User: The target is a bacterial cyclase, possibly just one domain of it: MQVTAKVTIQNATYEAWYDFFLSYADRRGNFVKNEKVEKISSNEAKVSFEIIDLEGLTELSASKEIIEKEAEMGVATEII

The starting antibody Fv is: VH: QITLKESGPTLVKPTQTLTLTCTVSGFSDDDPYIHWIRQPPGKALEWLGVIIDPRFKLYNAAFMSRLTITKDNSKNQVVLTMNNMDPVDTATYYCARQGTNDWYFEYWGQGTLVTVSS VL: DIQMTQSPSSLSASVGDRVTITCKASQDIDDELAWYQQKPGKAPKLLIYDADTLETGVPDRFSGSGYGTDFTFTISSLQPEDIATYFCQQYKISLLTFGQGTKLEIK

Predicted structure:
């Protein structure tokens, strides 16, 4: 199933968030495909992808590293 | 024997908050992905949303400003909260289970009719 | 958002007839379409998923076909217990959407 998300970033720039986001691209690639990222502003991005393994994606997103880094950057994600 | 059952009020006044609980039984594995879906009288089903985990939730955009789906402490209950109810929200509300990667619904609750009226 | 449009909105047929219902998606959904049966006062029952695959325990008089935007649901020989409303659901895109339904009656 294909989803689109709005990402807002309160405590970092888009570029800092994107570098972090890319650092997990290989692991995410096991669970999603056709990923696209659009910069909306310095504090907002739009991400779309097709979920191919929901359980794996959920486990990755629940990892301590990702939770802590997203909290640090003030990242909020909203499916649109 | 997987069963789902919706419970909560059947009559709500305009502007009030609706809270419905889906009780899930008969599962022996991981927490199921439970969706909320409603059906206004004589109309099509409307998908409301699902909680995948506390930080990952998919809500229908038409309802997302007033919709919250949460899991109870027991993990056997999924709760729908919908704020600012209006007469157009009168519908039968269902909970339904999806499979891990199957975005269609093999298991449904019996549904509960919620009437929003003065 | 993907709109699902069914035809016809209602249908009357005799026992033993072949019944055909169509569902049209407003954009390409591949084969990610399910068909449901709903009897009055009851929850929907899954009949078909992935456009053409029967759910376990569903009689083989039910069938589905299609790919892309145009989908067909067929009952090969209508039975009295098949009185219900039938509707489709797409699951290609996260705003899961349903057809408005086709009410099936027996003459």
């Amino acid at each position: 199933m294909q989803v689109t998300a709005k990402v807002t970033i309160q405590n970092a720039t888009y570029e800092a968030w994107y570098d972090f986001f890319l650092s997990y691209a290989d692991r995410r690639g096991n669970f999603v495909k056709n990923e696209k990222v659009e910069k909306i502003s310095s504090n907002e991005a739009k991400v779309s992808f097709e979920i191919i393994d929901l359980e794996g994606l959920t486990e990755l997103s629940a990892s301590k590293e990702i939770i802590e880094k997203e909290a640090e950057m003030g990242v909020a994600t909203e499916i649109i | 024997q997987i069963t789902l059952k919706e419970s909560g009020p059947t009559l709500v006044k305009p502007t009030q908050t609706l809270t419905l609980t889906c009780t899930v039984s008969g599962f022996s594995d991981d927490d199921p992905y439970i969706h909320w879906i409603r059906q206004p009288p004589g109309k099509a089903l409307e998908w409301l949303g699902v909680i995948i985990d506390p930080r990952f939730k998919l809500y229908n955009a038409a309802f997302m400003s007033r919709l919250t789906i949460t899991k109870d402490n027991s993990k056997n209950q999924v709760v729908l909260t919908m704020n600012n109810m209006d007469p157009v929200d009168t519908a039968t509300y269902y909970c339904a289970r999806q499979g891990t990667n199957d975005w269609y619904f093999e298991y449904w609750g019996q549904g509960t009719l919620v009437t929003v009226s003065s | 958002d993907i709109q699902m449009t069914q035809s016809p909105s209602s249908l009357s047929a005799s026992v033993g007839d072949r019944v055909t219902i169509t569902c049209k998606a407003s954009q390409d959904i591949d084969d990610e379409l399910a068909w449901y049966q709903q009897k009055p006062g009851k929850a929907p029952k899954l009949l078909i998923y992935d456009a053409d695959t029967l759910e376990t325990g569903v009689p083989d008089r039910f069938s589905g076909s299609g790919y892309g935007t145009d989908f067909t649901f067929t009952i090969s020989s209508l039975q009295p217990e098949d009185i219900a409303t039938y509707f489709c659901q797409q699951y290609k895109i996260s705003l899961l959407t349903f057809g408005q339904g086709t009410k099936l009656e027996i003459k």

Where do they meet?

Reply: In the model, the VH loops cover a helical stretch of the target around Leu54 and Thr58, reaching out to Ile67 and the strand residue Ile79. The third VL loop lies along the target's first strand, at Met1, Gln2 and Val3. All structures and outcomes here are computed, with no experiment behind them. Numbering is sequential along each chain. Binder residues carry VH or VL, and the rest are the target's.

User: VH Asp53 rests against Thr58. Would ordering VH aspartate 53 to asparagine give me a better binder than I have now?

Reply: No, the prediction is an equivalent binder, so the start remains the best design so far. VH Asn53 only grazes Thr58 and Ser61, while VH Arg55 trades its contact with Ala62 for a salt bridge to Glu70. These shifts may cancel out.

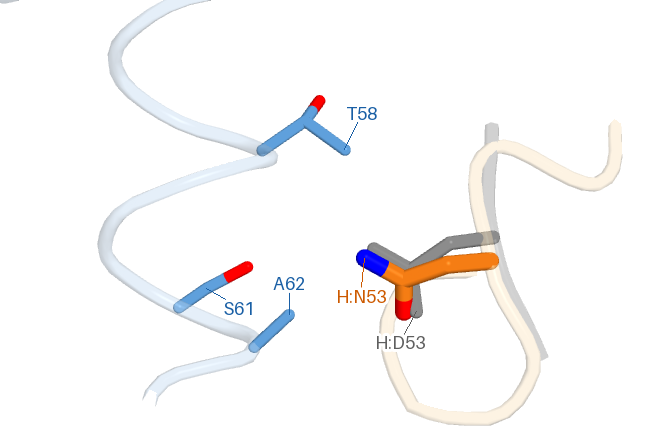
VH aspartate 53 to asparagine, with the old side chain gray, the new one orange, and target Thr58, Ser61 and Ala62 blue. In every panel, a dashed line is a polar contact in that particular model; the discussion ignores those that don't recur across predictions.

User: VH Phe56 contacts Ile79, and VH Asn101 hydrogen-bonds to the Leu54 backbone. Does VH phenylalanine 56 to leucine with VH asparagine 101 to histidine enhance binding?

Reply: No, it sharply reduces predicted binding. No reliable pose emerges. A smaller hydrophobic surface or a disrupted hydrogen bond could be responsible.

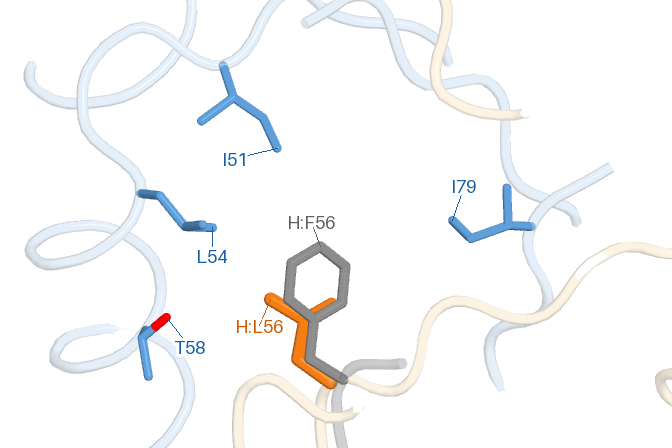
VH phenylalanine 56 to leucine, near target Leu54, Thr58 and Ile79.

User: VH Asp30 sits near the like-charged Glu55, and VH Trp103 lies against Met1 and Leu54. Does VH aspartate 30 to serine with VH tryptophan 103 to methionine tend to improve or spoil binding?

Reply: It is predicted to spoil it badly, leaving the binder's placement uncertain. Losing the broad indole ring plausibly outweighs any relief of charge repulsion, though this round cannot separate the two.

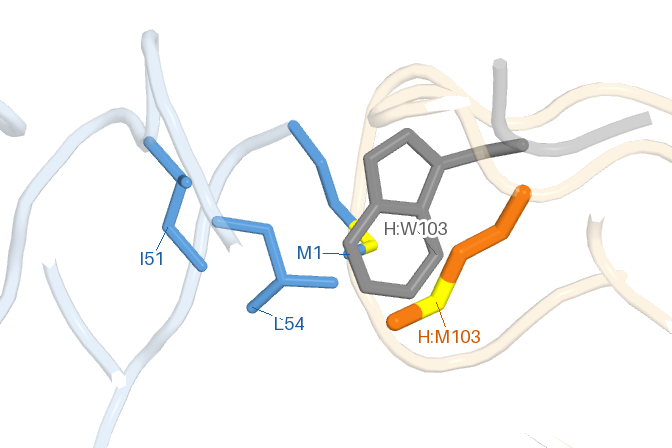
VH tryptophan 103 to methionine, near target Met1, Ile51 and Leu54.

User: VH Leu58 meets Ile79, and VH Asn101 bonds to the Leu54 backbone. Quick check on VH leucine 58 to isoleucine plus VH asparagine 101 to tyrosine: gain, loss, or wash?

Reply: A predicted loss, with no dependable structure to inspect. Tyrosine may be too bulky to reproduce the small amide's hydrogen bond, but neither substitution is tested alone.

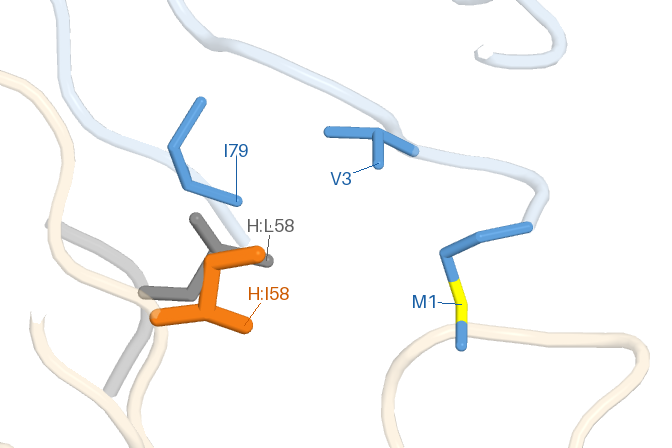
VH leucine 58 to isoleucine, near target Met1, Val3 and Ile79.

User: VH Ile52 touches Leu54 and Thr58, while VH Arg55 lies along Ala62 and Ile67. Would VH isoleucine 52 to glycine with VH arginine 55 to threonine give me a better binder?

Reply: No, a much worse one is expected, and the complex has no trustworthy arrangement. Both substitutions remove side-chain bulk, which probably leaves the helical surface poorly covered.

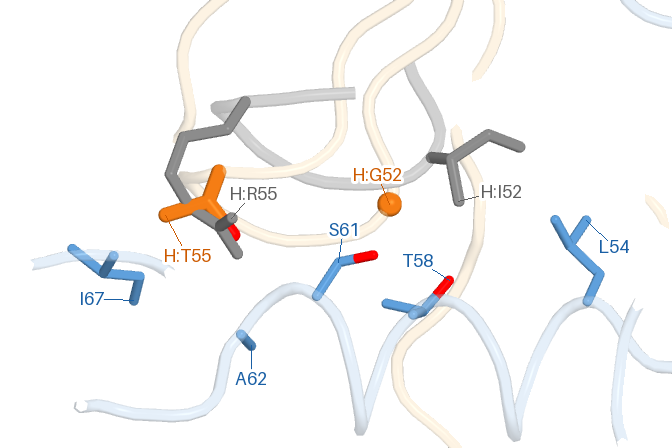
VH isoleucine 52 to glycine and arginine 55 to threonine, near target Leu54, Thr58, Ala62 and Ile67.

User: Does VH arginine 55 to glutamine with VH leucine 58 to valine enhance binding? The arginine contacts Ala62 and Ile67, and the leucine contacts Ile79.

Reply: No, computed binding falls steeply. Without a credible pose, I can only suggest that the shorter side chains fail to reach their hydrophobic partners.

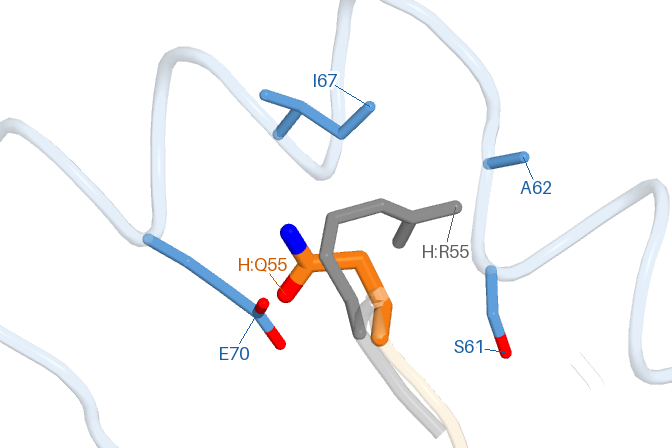
VH arginine 55 to glutamine, near target Ala62, Ile67 and Glu70.

User: VL Tyr91 brushes Met1, and VL Leu96 packs against it. Does VL tyrosine 91 to leucine with VL leucine 96 to tyrosine improve or spoil binding?

Reply: It severely spoils predicted binding, so the start is still the best design so far. The docking is unresolved, but moving the aromatic ring may distort the space around Met1.

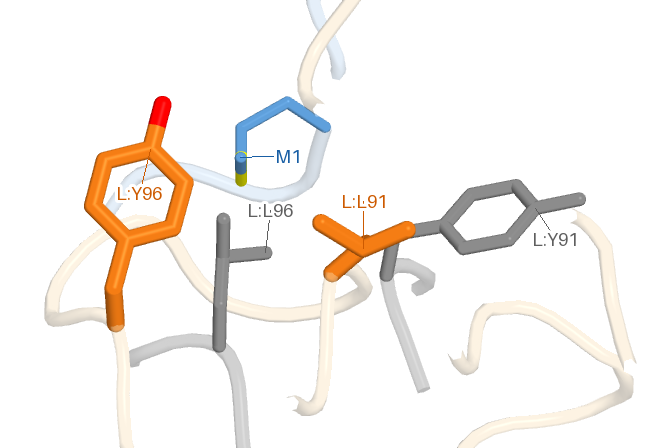
VL tyrosine 91 to leucine and leucine 96 to tyrosine, near target Met1.

User: VH Ile52 contacts Leu54 and Thr58, and VH Asp53 also meets Thr58. VH isoleucine 52 to phenylalanine plus VH aspartate 53 to asparagine: gain, loss, or wash?

Reply: A predicted gain, and both substitutions carry forward. VH Phe52 covers the same two residues, while VH Asn53 hydrogen-bonds to Ser61 and the Thr58 backbone. VH Trp103 picks up Ile51, and VH Asp30 is no longer close to Glu55, although VH Arg55 loses Ala62 and VH Phe56 loses Ile79. Since the asparagine alone is neutral, the larger ring may seat the loop where the amide can form its bonds.

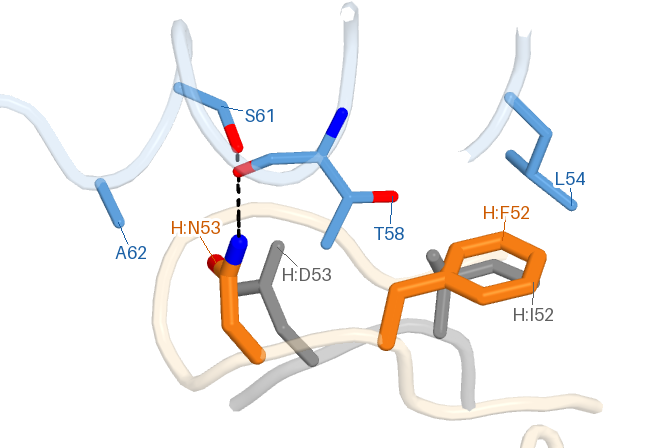
VH isoleucine 52 to phenylalanine and aspartate 53 to asparagine, near target Leu54, Thr58 and Ser61.

User: VL Tyr91 skims Met1. VL Ser94 contacts Met1 and shares a backbone hydrogen bond with Gln2. Would VL tyrosine 91 to glycine with VL serine 94 to arginine give me a better binder?

Reply: No, a far worse one in the model. VL Gly91 still skims Met1. VL Arg94 keeps the Gln2 bond but leaves Met1, lying against Ile80 and bonding to its backbone. Those additions may not repay the lost Met1 packing, or glycine may loosen the loop.

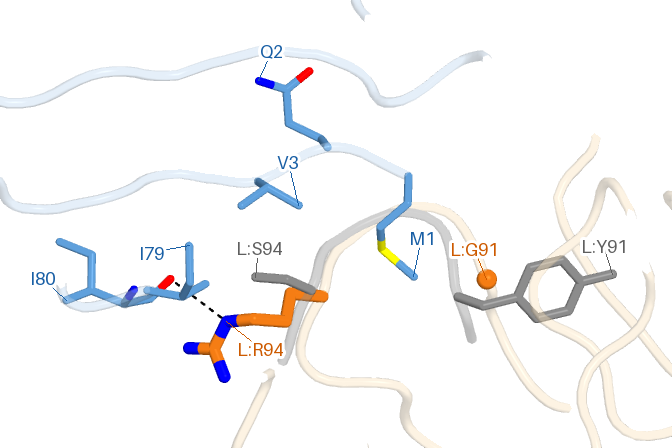
VL tyrosine 91 to glycine and serine 94 to arginine, near target Met1, Gln2 and Ile80.

User: VH Tyr33 presses on Leu54, and VL Ile93 lightly touches Met1 and Gln2. Does VH tyrosine 33 to serine with VL isoleucine 93 to leucine enhance binding?

Reply: No, it greatly reduces expected binding, and no convincing pose appears. Removing a ring from Leu54 is a plausible cause, though the VL substitution could contribute.

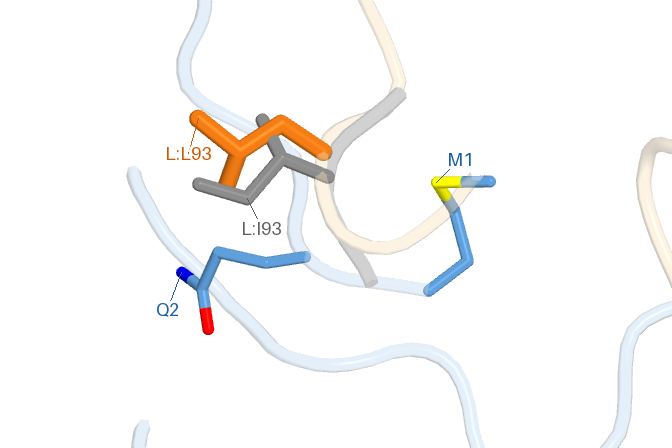
VL isoleucine 93 to leucine, near target Met1 and Gln2.

User: VH Phe56 now covers Leu54, Leu57 and Thr58, while VH Leu58 meets Ile79. Does VH phenylalanine 56 to glutamine with VH leucine 58 to phenylalanine tend to improve or spoil binding?

Reply: It is predicted to spoil it heavily, with the new contacts too uncertain to read. Polar glutamine probably suits those leucines poorly, and a ring beside Ile79 may crowd the interface.

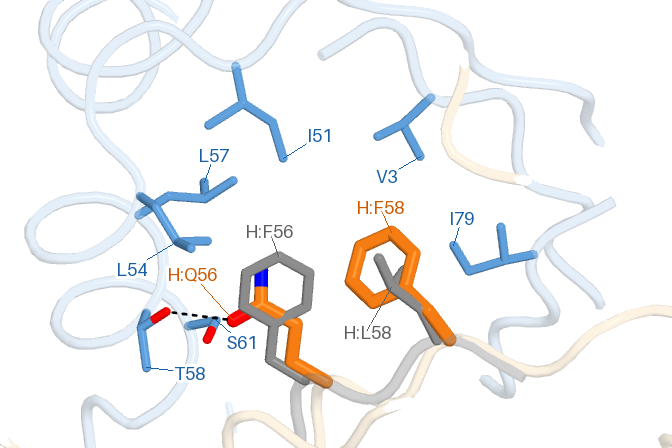
VH phenylalanine 56 to glutamine and leucine 58 to phenylalanine, near target Leu54, Leu57, Thr58 and Ile79.

User: VH Asn101 bonds to the Leu54 backbone, and VL Tyr91 just reaches Met1. VH asparagine 101 to threonine plus VL tyrosine 91 to phenylalanine: gain, loss, or wash?

Reply: A computed loss. VH Thr101 merely brushes Leu54, and VL Phe91 stays marginal at Met1. VH Phe56 exchanges Leu54 for Ser61, VH Trp103 loses Ile51, and VL Ile93 gains packing against Gln2. The missing hydrogen bond is a likely cost, though this round does not isolate it.

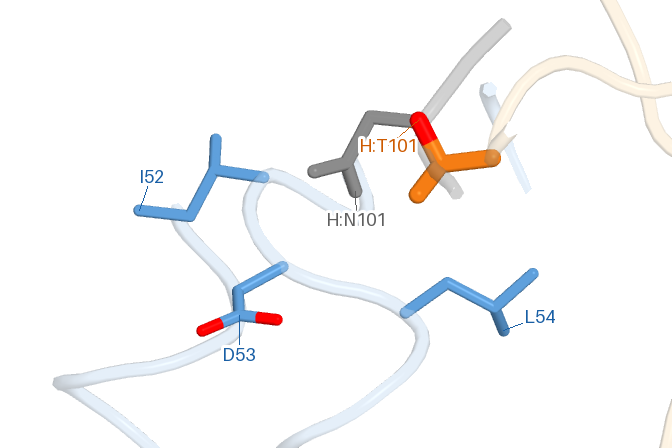
VH asparagine 101 to threonine, near target Ile52, Asp53 and Leu54.

User: VH Arg55 leans on Ile67. Would ordering VH arginine 55 to leucine give me a better binder?

Reply: No, the prediction is a worse binder. VH Leu55 still meets Ile67, and VH Asn53 adds a contact with Ala62, so the contacts do not explain the decline. Hydrophobicity alone seems insufficient here.

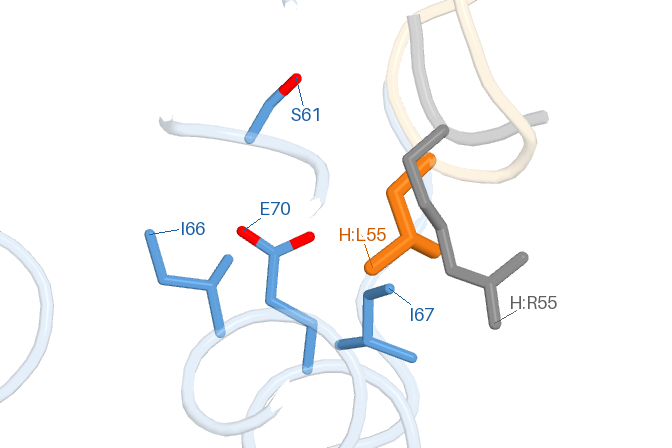
VH arginine 55 to leucine, near target Ser61, Ile66, Ile67 and Glu70.

User: VH Lys57 grazes Ile79, as VL Ile93 does Met1 and Gln2. Does VH lysine 57 to isoleucine with VL isoleucine 93 to valine enhance binding?

Reply: No, predicted binding is essentially unaltered, and neither is kept. VH Ile57 makes no lasting contact, while VL Val93 settles against Gln2. VH Trp47 gains Ile79 and VH Arg55 regains Ala62, but VH Asn53 loses its Ser61 bond, and VH Phe56 swaps Leu54 and Leu57 for Ser61. The changes appear to balance.

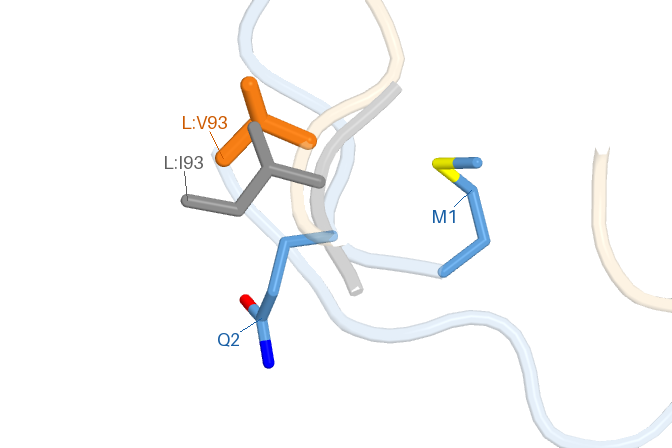
VL isoleucine 93 to valine, near target Met1 and Gln2.

User: VH Asn53 bonds to Ser61 and the Thr58 backbone, and VH Tyr59 hardly reaches Ile79. Does VH asparagine 53 to aspartate with VH tyrosine 59 to phenylalanine improve or spoil binding?

Reply: It tends to spoil it in the model. VH Asp53 keeps the Ser61 bond and touches Thr58 but loses the backbone bond, while VH Phe59 has no consistent partner. Aspartate cannot donate a hydrogen bond as asparagine does, which may matter with VH Phe52 in place, although the lost tyrosine hydroxyl could also count.

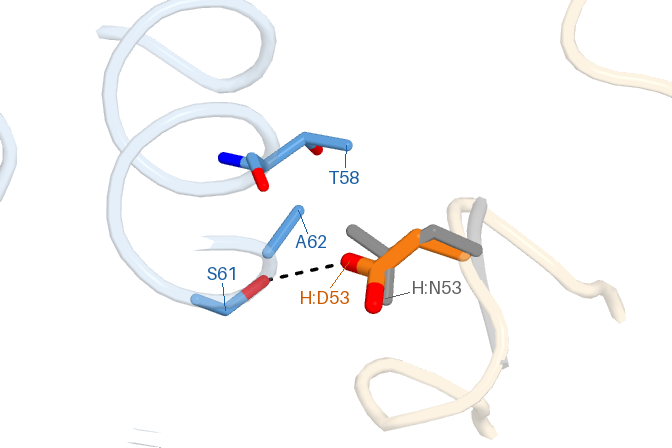
VH asparagine 53 to aspartate, near target Thr58, Ser61 and Ala62.

User: VH Arg55 contacts Ile67, and VH Leu58 contacts Ile79. VH arginine 55 to phenylalanine plus VH leucine 58 to isoleucine: gain, loss, or wash?

Reply: A predicted gain, making this the best design so far. Each new residue keeps its predecessor's partner, so the contacts alone offer no explanation. A flat ring may fit Ile67 better than arginine or leucine does, or isoleucine's branching may suit Ile79. The credit belongs to the pair.

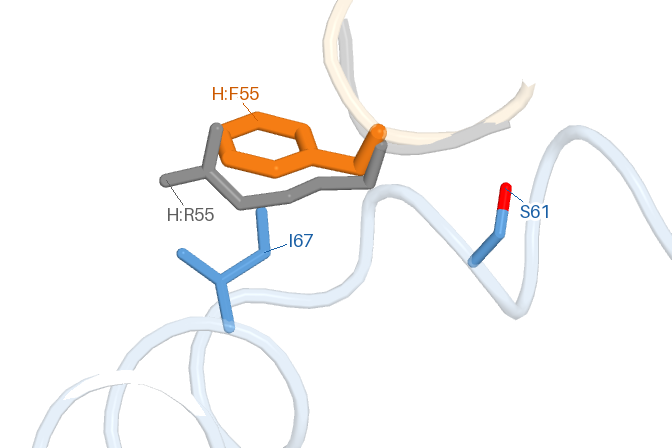
VH arginine 55 to phenylalanine, near target Ser61 and Ile67.

User: VL Ser94 touches Met1 and pairs backbone to backbone with Gln2. Would VL serine 94 to leucine give me a better binder?

Reply: Yes, a better binder is predicted, and the substitution is kept. VL Leu94 preserves the Gln2 bond and nestles against Met1, Val3 and Ile79, although VH Phe56 loses Leu54. Leucine probably fills a hydrophobic patch across the two strands that small, polar serine covers poorly.

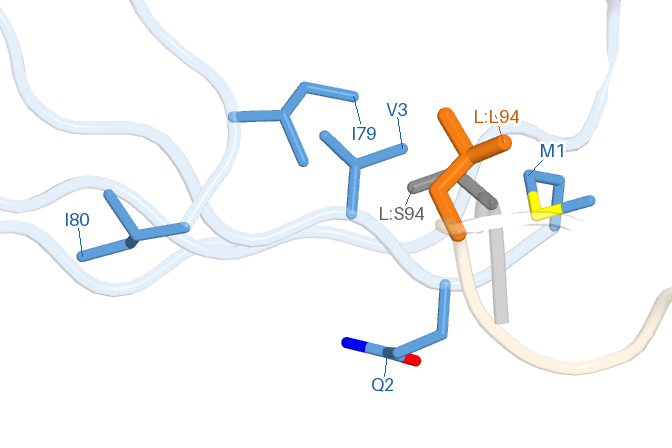
VL serine 94 to leucine, near target Met1, Gln2, Val3 and Ile79.

User: VL Leu94 has those contacts, while VL Leu96 now only brushes Met1. Does VL leucine 94 to valine with VL leucine 96 to arginine enhance binding?

Reply: No, it strongly reduces modelled binding. VL Val94 retains Met1, Ile79 and the Gln2 bond but loses Val3. VL Arg96 lies against Met1, and VL Ile93 loses its packing against Gln2. Valine's shorter reach and a charge beside nonpolar Met1 could both hurt.

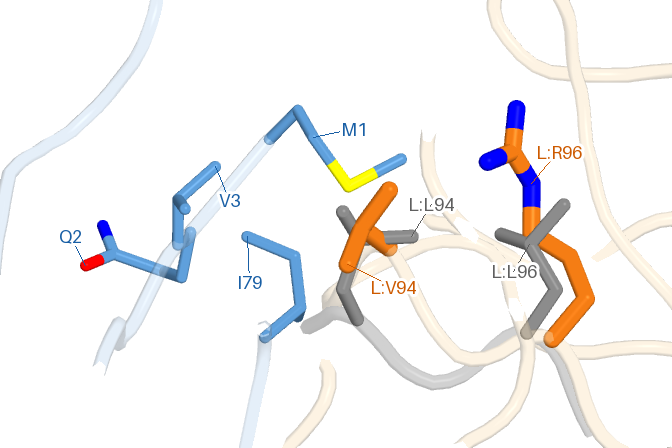
VL leucine 94 to valine and leucine 96 to arginine, near target Met1, Gln2, Val3 and Ile79.

User: Which design is best overall?

Reply: The one carrying VH Phe52, VH Asn53, VH Phe55, VH Ile58 and VL Leu94. It has a confidently modelled interface and is predicted to bind far better than the start: VH: QITLKESGPTLVKPTQTLTLTCTVSGFSDDDPYIHWIRQPPGKALEWLGVIFNPFFKIYNAAFMSRLTITKDNSKNQVVLTMNNMDPVDTATYYCARQGTNDWYFEYWGQGTLVTVSS VL: DIQMTQSPSSLSASVGDRVTITCKASQDIDDELAWYQQKPGKAPKLLIYDADTLETGVPDRFSGSGYGTDFTFTISSLQPEDIATYFCQQYKILLLTFGQGTKLEIK

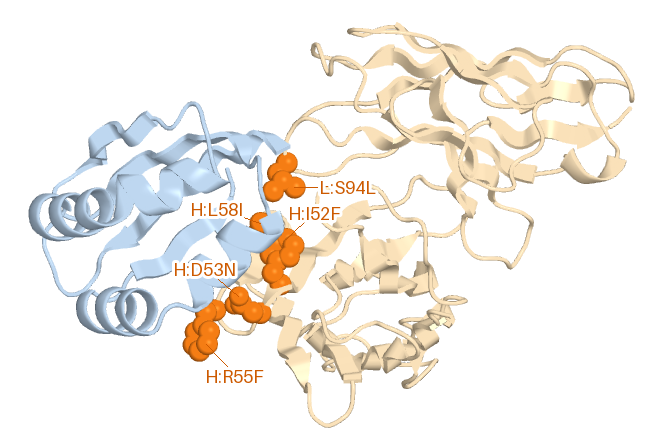
The whole final complex, with the target pale blue, the binder pale orange, and side chains that differ from the start as orange spheres.

User: What does this target want from a binder?

Reply: The predictions favor broad hydrophobic coverage with a few well-placed hydrogen bonds. The helical surface takes aromatic rings: VH Tyr33, VH Phe52 and VH Trp103 around Leu54, VH Phe56 over Leu57, Thr58 and Ser61, and VH Phe55 at Ile67. Small amides at VH 53 and VH 101 bond to the target backbone. The strands take branched aliphatic side chains, with VH Ile58 at Ile79 and VL Leu94 spanning Met1, Val3 and Ile79, while the backbones of VL 92 and VL 94 pair with Gln2.

They disfavor leucine at VH 55, stripping away those rings, replacing those amides, and arginine at VL 94 or VL 96. Apart from the first, these cautions rest on paired substitutions, so each position's share remains uncertain.